Side-chain substitutions in a minibinder for a streptococcal SMI1/KNR4 protein

The starting design was an 87-residue minibinder that laid two helices against its target, an SMI1/KNR4 family protein from Streptococcus. All structures and binding effects described here were computed, and none was measured in an experiment.

Target sequence: MKRDDLKMKIAKIKKLLLENNVHIEQGLSDDEVRKIEKIYNVKFPQQWLEFYQNILPVSERFYNWRDFSVENIAAIKERLASPYNGILESIDEIVWDISWGLEPARVEEKNKKIRKMLKSAPPLIPLYGHRFLPIFENKEMPVLSVVDLDIIYYGMDLYDYFEVEFGHKRLVSDSKKYKEVPFWTSNFY

Starting binder sequence: MSEFFLRQFLFKMRRMETYLDDPGGFSPEEAENVILPVLPKAVDFGAEPYATALSRLDPGDPRFDENAAEVRAHTERTIAEVEALLA

Folding the sequences together gives this model.
Amino acid sequence: MKRDDLKMKIAKIKKLLLENNVHIEQGLSDDEVRKIEKIYNVKFPQQWLEFYQNILPVSERFYNWRDFSVENIAAIKERLASPYNGILESIDEIVWDISWGLEPARVEEKNKKIRKMLKSAPPLIPLYGHRFLPIFENKEMPVLSVVDLDIIYYGMDLYDYFEVEFGHKRLVSDSKKYKEVPFWTSNFY
Amino acid sequence: MSEFFLRQFLFKMRRMETYLDDPGGFSPEEAENVILPVLPKAVDFGAEPYATALSRLDPGDPRFDENAAEVRAHTERTIAEVEALLA
Repeated sequence: MKRDDLKMKIAKIKKLLLENNVHIEQGLSDDEVRKIEKIYNVKFPQQWLEFYQNILPVSERFYNWRDFSVENIAAIKERLASPYNGILESIDEIVWDISWGLEPARVEEKNKKIRKMLKSAPPLIPLYGHRFLPIFENKEMPVLSVVDLDIIYYGMDLYDYFEVEFGHKRLVSDSKKYKEVPFWTSNFY
Repeated sequence: MSEFFLRQFLFKMRRMETYLDDPGGFSPEEAENVILPVLPKAVDFGAEPYATALSRLDPGDPRFDENAAEVRAHTERTIAEVEALLA
């Protein structure tokens, strides 16, 4: 990865964000990243760190990762949990896949199986509203829009996502063009 | 095309019908969450005219009523096709 290419990508995204009236703070320090990772029990991938240590968007629907107030921490924890809770709250609407075994007759048994699958699912880092960046093996992962059982691709990676959401870049509809995200798009796409 | 895919597609199209019956009952974000999940399924199913119609469906578009009528027609045809495959 070339430093000049990274600087150009971030400068492009910063311009898009400013054109959309997004307030931007200085990027996160190493100390702030360590504190955030401890608070939320996450290990951020390199692509996220490269972006968020250079700029930190902080406006409506964004997440202020350096705001360590009790209220903001609780709000971010709730958002981190929301993809899991959305699936669990929609259990009666889940289309059952035969690869998961026979569909249980009882809701409590369905809940047990889904909770087991969720334990191995990649964590989802909230970016903006209900857009999430999956954490998987420090790879550059596609961004997902996740609401209950509706899980769709919303960017090829973090930078592509910002161009789609805040720029004029067309969202790619062909699912075969995206990396598969374990559990999330392999089971619920 | 698996039964799992067809049943998921059918579920999302039925929800599309609910949206089209009362678009004003949905916030812009809620509308997006109904429309966008259908589009890639339509592409995967091979229904390119339906996918094209879906891509035009925008609550803020002056032509929304016309575009919604087109989407409804494609939705009904595609539901019938999927139901026949599941029969």

On the binder's first helix, Phe4, Arg7 and Gln8 gathered around target Val95, while Lys12 and Arg15 formed salt bridges with target Asp150. On the second, Glu29 and Glu32 paired with target Arg61 and Arg131, respectively. Farther along, binder Leu36 and Pro37 rested on target Ile152, and binder Pro40 and Lys41 met target Tyr189.

Phenylalanine in place of binder Leu36 was predicted to hurt binding. The leucine had lain against target Ile152 and Tyr154, but the mutant could not be placed reliably. A rigid ring may have fitted that surface poorly, although there was no dependable structure to show it. The starting design remained the current lead.

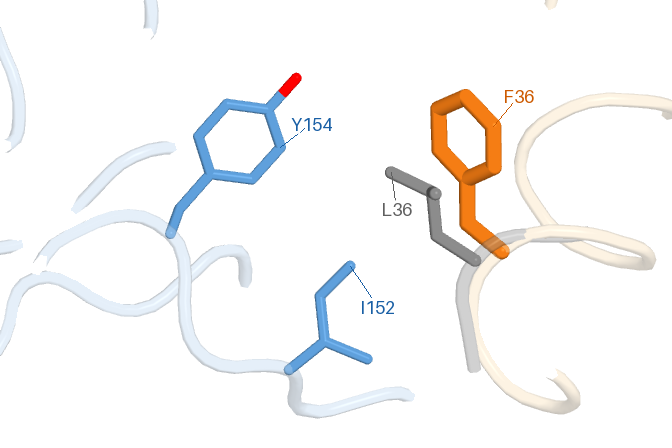
Phenylalanine (orange) in place of binder Leu36 (gray), with target Ile152 and Tyr154 in blue. Dashes in these pictures mark polar contacts in a single prediction; the description keeps to bonds found in a majority of the models.

With lysine in place of binder Arg15, predicted affinity fell sharply. The arginine had paired with target Asp150, and the mutant gave no trustworthy binding geometry. Both residues are positive, so the result suggested a need for arginine's longer reach or its broad, hydrogen-bonding guanidinium group. Arg15 was retained.

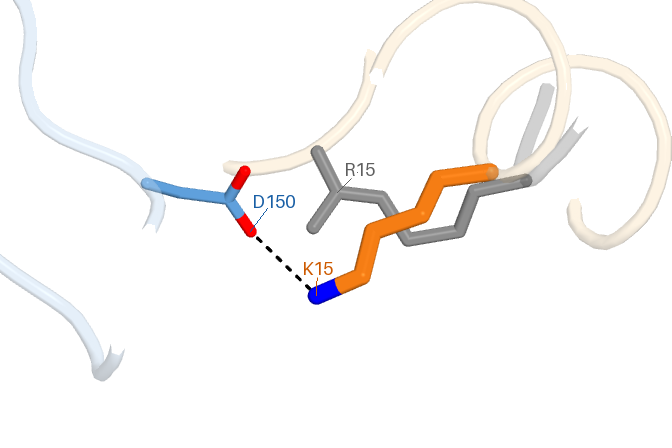
Lysine in place of binder Arg15, shown with target Asp150.

Glutamine in place of binder Glu30 brought an improvement in modelled engagement of the target. The glutamate, on the second helix, had lacked a consistent partner, whereas glutamine lay against target Val147 and hydrogen-bonded to target Asp148. An amide can donate a hydrogen bond to a carboxylate that would repel another acid, which probably explained the gain. Nearby, binder Asn33 acquired hydrogen bonds to target His130 and the backbone of target Ser145, though some contacts elsewhere lapsed. This mutant became the current lead.

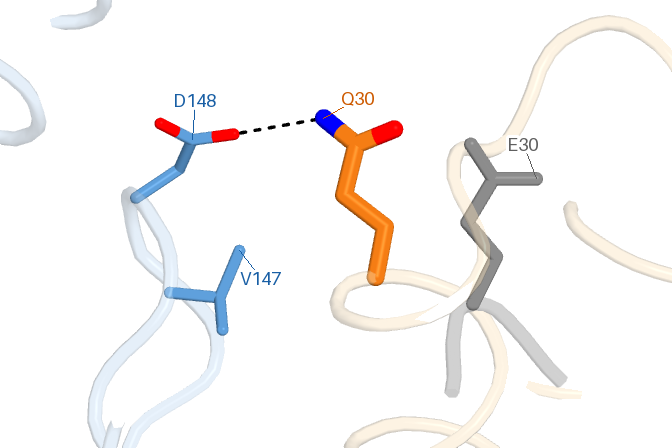
Glutamine in place of binder Glu30, with target Val147 and Asp148.

With alanine in place of binder Pro37, the interface was predicted to be far more stable. Proline had touched target Ile152, and alanine fitted against both that residue and target Asp150. Binder Phe11, Pro40 and Asp44 also picked up contacts. Proline lacks the amide hydrogen needed for regular helical bonding, so its removal may have let the second helix settle better. The substitution was carried forward with Gln30.

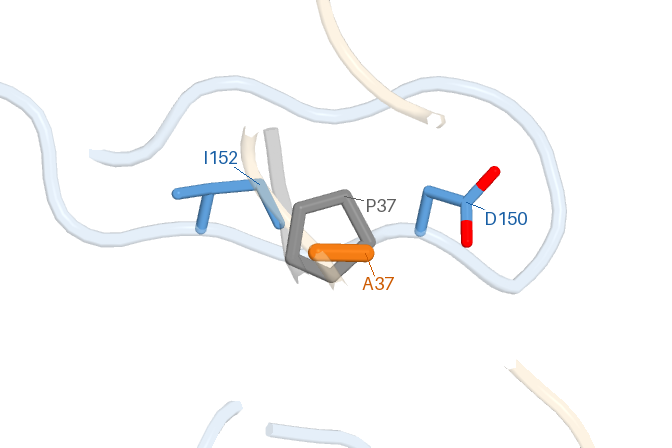
Alanine in place of binder Pro37 near target Asp150 and Ile152, with the earlier binder superimposed on the new pose.

Tyrosine in place of the new Ala37 hurt predicted binding severely. It kept the contacts with target Asp150 and Ile152, reached target Tyr189, and hydrogen-bonded to the target backbone at Phe188 and Tyr189. Binder Lys12 meanwhile left target Phe188 for Leu149 and Asp150. The added contacts did not explain the loss, but the large ring may have crowded a site suited to a methyl group. Alanine stayed.

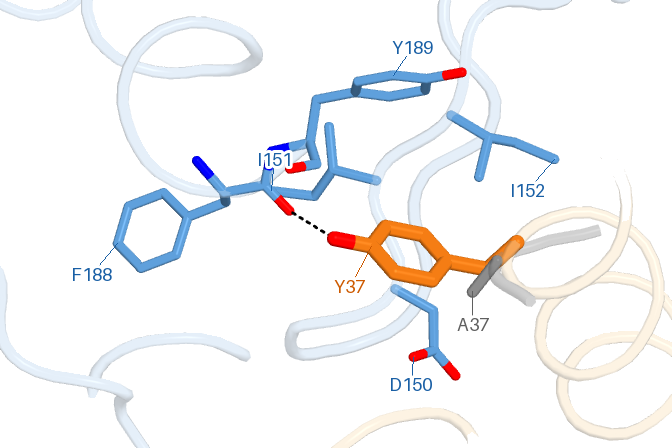
Tyrosine in place of binder Ala37, among target Asp150, Ile152, Phe188 and Tyr189.

When glutamine was put in place of binder Pro40, computed affinity rose greatly. Proline had simply leaned on target Tyr189. Glutamine preserved that contact, touched target Ser173 and hydrogen-bonded to the backbone of target Tyr153, while its own backbone bonded to Tyr189. Binder Val43 and Asp44 also gained contacts along target residues 173 to 175. Both the removal of a helical proline and the arrival of a long polar side chain probably contributed. Gln40 joined Gln30 and Ala37 in the current lead.

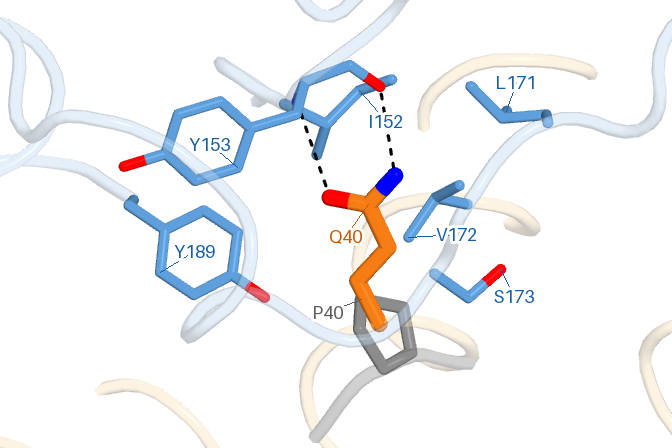
Glutamine in place of binder Pro40, with target Tyr153, Ser173 and Tyr189.

The outcome of arginine in place of binder Glu32 was a loss of predicted engagement. Glutamate had formed a salt bridge with target Arg131 and a hydrogen bond with target His130. Arginine found a partner in target Tyr154 but brought a positive charge close to Arg131, and polar contacts from binder Lys12, Glu29 and Asn33 disappeared. Turning attraction into repulsion was the likely cost, and the substitution was dropped.

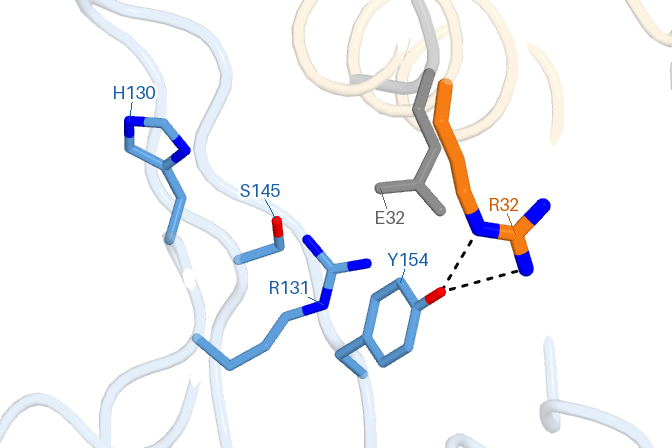
Arginine in place of binder Glu32, with target His130, Arg131 and Tyr154.

With valine in place of binder Phe11, the modelled interface was about as stable as before. The ring had spanned target Glu93, Val95 and Leu149, of which valine reached only Val95. New salt bridges, from binder Lys12 to target Asp150 and from binder Arg15 to target Glu93, may have offset the reduced packing. The current lead kept Phe11.

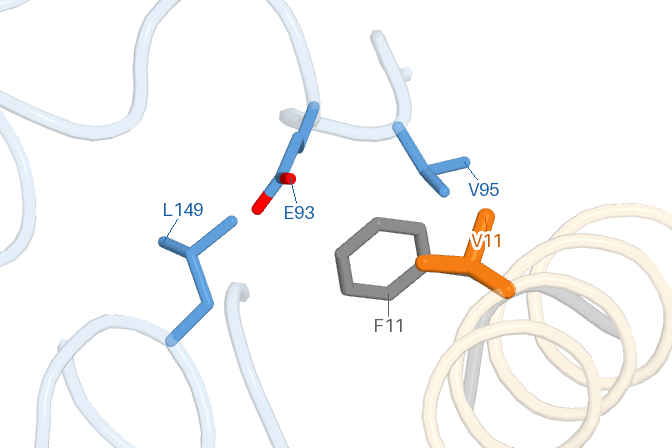
Valine in place of binder Phe11, with target Glu93, Val95 and Leu149.

Lysine in place of binder Leu36 was roughly neutral for predicted binding and was not adopted. It lost leucine's contact with target Leu171 but still lay along target Ile152 and Tyr154, adding a hydrogen bond to the tyrosine. Lysine's flexible hydrocarbon stem could apparently stand in for leucine where the phenylalanine ring could not.

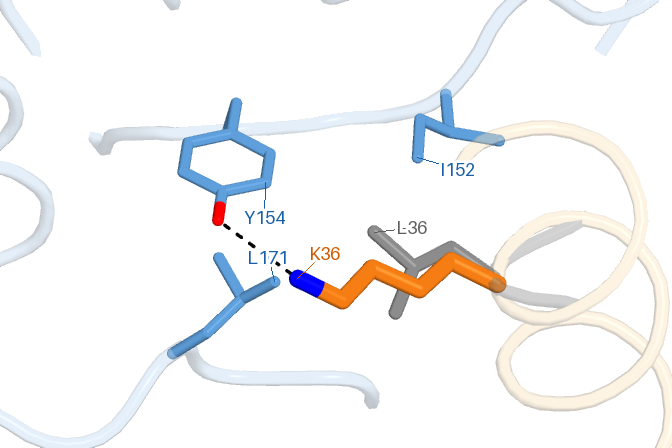
Lysine in place of binder Leu36, with target Ile152, Tyr154 and Leu171.

When valine was put in place of binder Gln8, predicted affinity held. Both residues touched target Val95, but valine could not reproduce the hydrogen bond to the backbone of target Asn187. Binder Gln40 also lost its backbone bond to target Tyr189, while binder Lys12 switched from target Phe188 to Asp150. The lost bonds seemed either dispensable or compensated, and Gln8 remained.

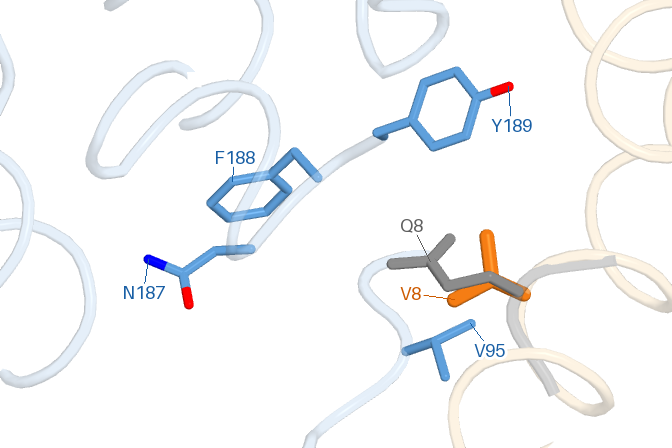
Valine in place of binder Gln8, with target Val95, Asn187, Phe188 and Tyr189.

Leucine in place of binder Gln40 produced a loss in computed engagement. It nestled against target Ile152, Ser173 and Tyr189, but the hydrogen bonds to target Tyr153 and Tyr189 were gone, as were some contacts of binder Val43 and Asp44. Because leucine suits a helix well, this comparison implied that glutamine offered more than relief from proline. Gln40 was kept.

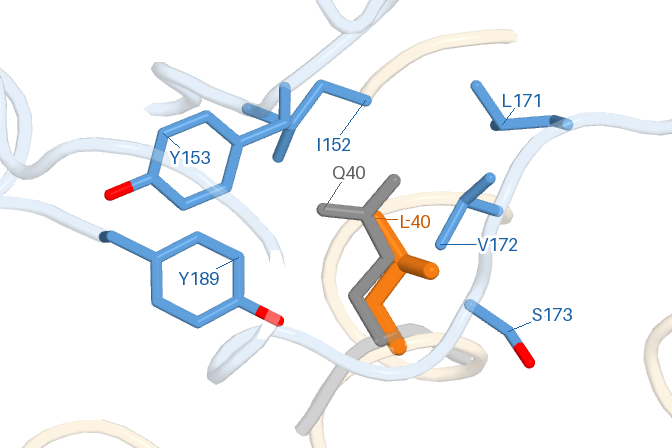
Leucine in place of binder Gln40, with target Ile152, Tyr153, Ser173 and Tyr189.

With leucine in place of binder Val34, the interface was expected to be about equally stable. Either side chain only grazed target Asp150 from the second helix, so the extra carbon presumably had little to act on. Binder Lys12 again exchanged target Phe188 for Asp150, and the current lead was unchanged.

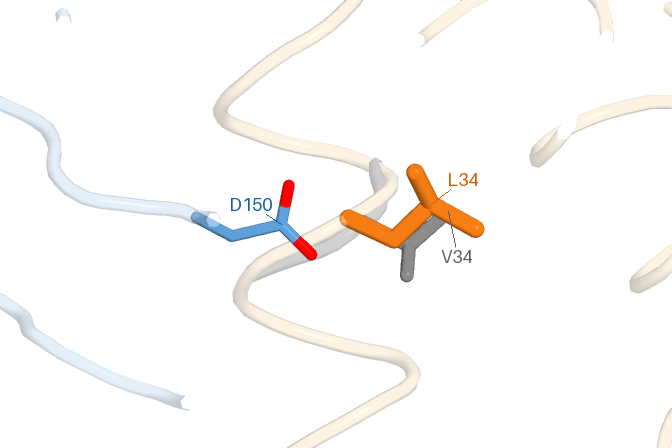
Leucine in place of binder Val34, shown with target Asp150.

Threonine in place of binder Val43 was predicted to be neutral for binding. These similarly shaped residues both sat against target Ser173 and Asp174, and threonine's hydroxyl found no new partner there. Shape seemed to matter more than polarity, and valine stayed.

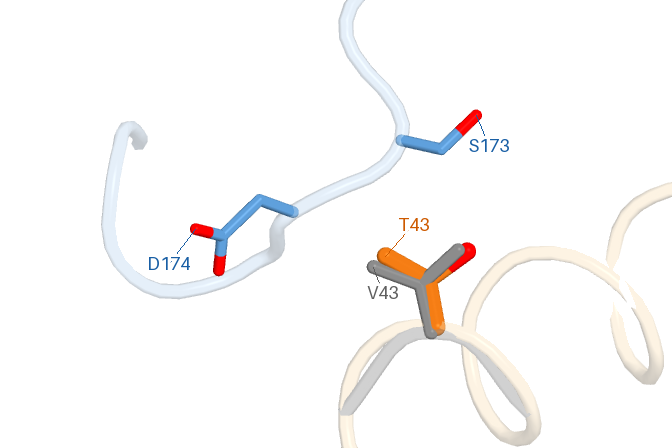
Threonine in place of binder Val43, with target Ser173 and Asp174.

With tyrosine in place of binder Arg7, modelled affinity fell steeply. Arginine had stretched across target Val95 to hydrogen-bond with the backbone of target Trp96. A stiff aromatic side chain may have been unable to follow that path, though the mutant's placement was too uncertain to tell. It was set aside.

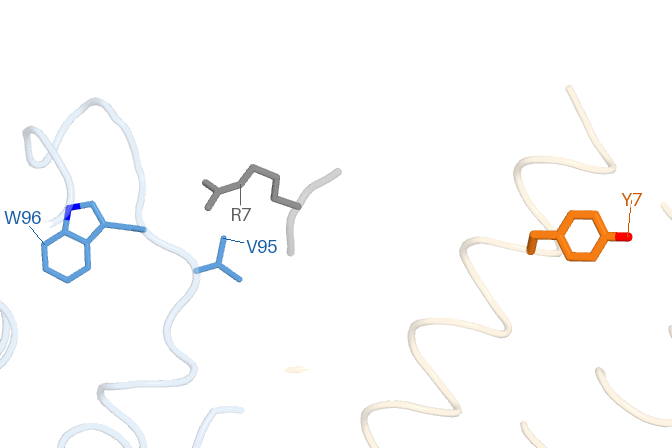
Tyrosine in place of binder Arg7 near target Val95 and Trp96, with the mutant superimposed on the earlier design's pose.

Lysine in place of the same Arg7 left predicted engagement essentially unchanged. It merely brushed target Val95 and lacked the bond to target Trp96, so loss of that bond was unlikely to explain the tyrosine result by itself. Flexibility or positive charge, which lysine shares with arginine, seemed more important. The current lead retained arginine.

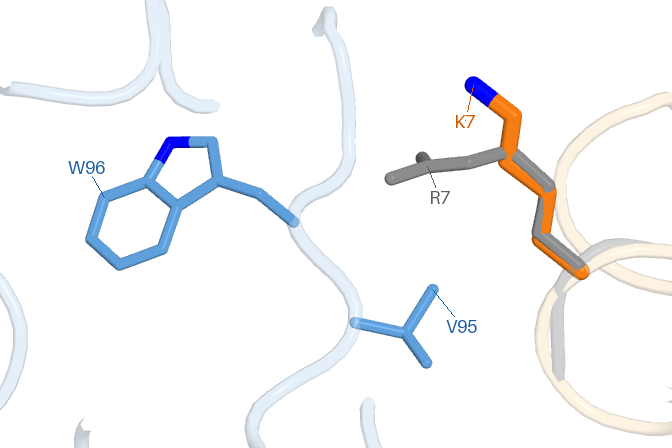
Lysine in place of binder Arg7, with target Val95 and Trp96.

With aspartate in place of binder Glu29, the computed interface was about as stable as before. The shorter acid kept the salt bridge to target Arg61 and lost the one to target Arg79. It still touched target His130 and now hydrogen-bonded to it, perhaps balancing the loss. The substitution was not carried forward.

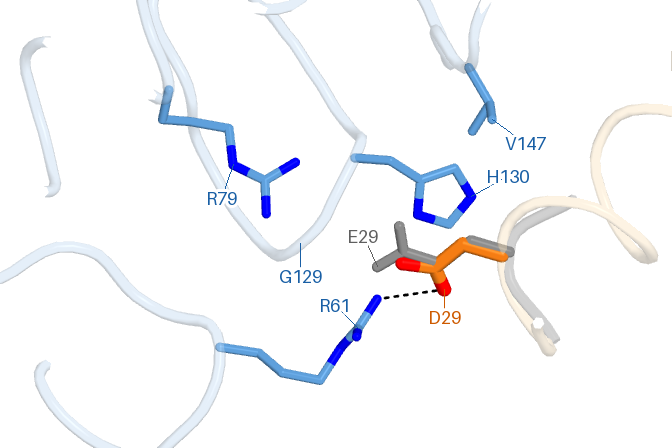
Aspartate in place of binder Glu29, with target Arg61, Arg79 and His130.

Histidine in place of binder Phe4 was close to neutral for modelled binding. Phenylalanine had rested on target Val95, Asp97 and Asn187. Histidine gave up Val95 but hydrogen-bonded to Asp97 and the backbone of Asn187, and binder Gln8 gained contact with target Phe188. This partly polar patch appeared to accept either ring, and Phe4 stayed.

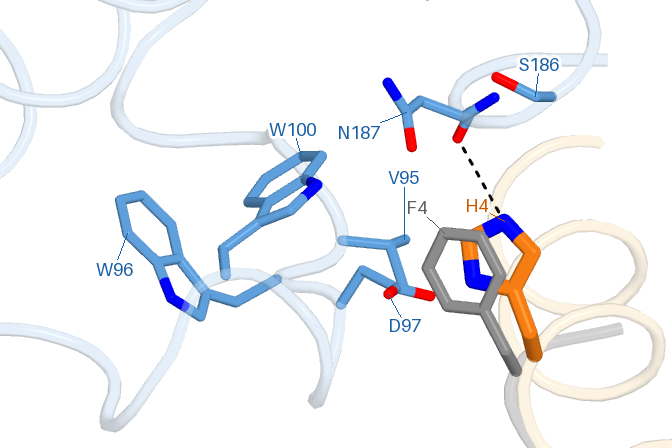
Histidine in place of binder Phe4, with target Val95, Asp97 and Asn187.

When glutamine was put in place of binder Glu29, predicted affinity held, and the current lead stood. Contact with target His130 survived, but the salt bridges to target Arg61 and Arg79 vanished, along with the hydrogen bond from binder Asn33 to His130. Those bridges probably contributed little net energy, as can happen when charged groups must shed water to pair.

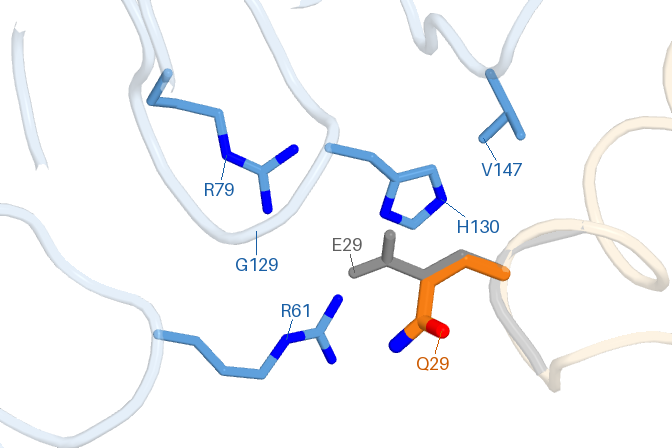
Glutamine in place of binder Glu29, with target Arg61, Arg79 and His130.

The best design overall carried glutamine in place of Glu30, alanine in place of Pro37 and glutamine in place of Pro40. Its interface was modelled with confidence, and it was predicted to bind far better than the starting design.

Final binder sequence: MSEFFLRQFLFKMRRMETYLDDPGGFSPEQAENVILAVLQKAVDFGAEPYATALSRLDPGDPRFDENAAEVRAHTERTIAEVEALLA

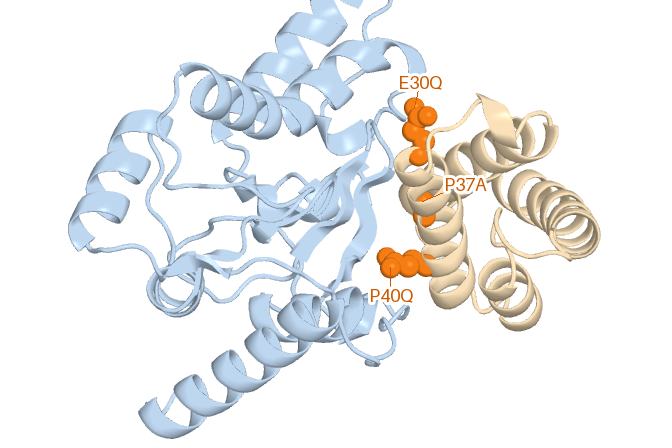
The final complex, with the target in pale blue, the binder in pale orange and the side chains that differ from the start as orange spheres.

Taken together, the predictions favored a second helix without proline at binder positions 37 and 40. Position 37 did best with a small alanine beside target Asp150, and position 40 with a glutamine able to reach the backbone of target Tyr153. Glutamine was also preferred to glutamate at binder position 30, although its direct contacts did not persist in the final model. The predictions further favored an acid at binder position 32 facing target Arg131, leucine or lysine at 36 over target Ile152 and Tyr154, arginine at 15 for target Asp150, and a flexible, positive residue at 7 beside target Val95.

Binder positions 4, 8, 11, 29, 34 and 43 tolerated the substitutions tried. The changes to avoid, according to the predictions, were the aromatic residues tried at 7, 36 and 37, lysine at 15, charge reversal at 32, and a purely hydrophobic side chain at 40.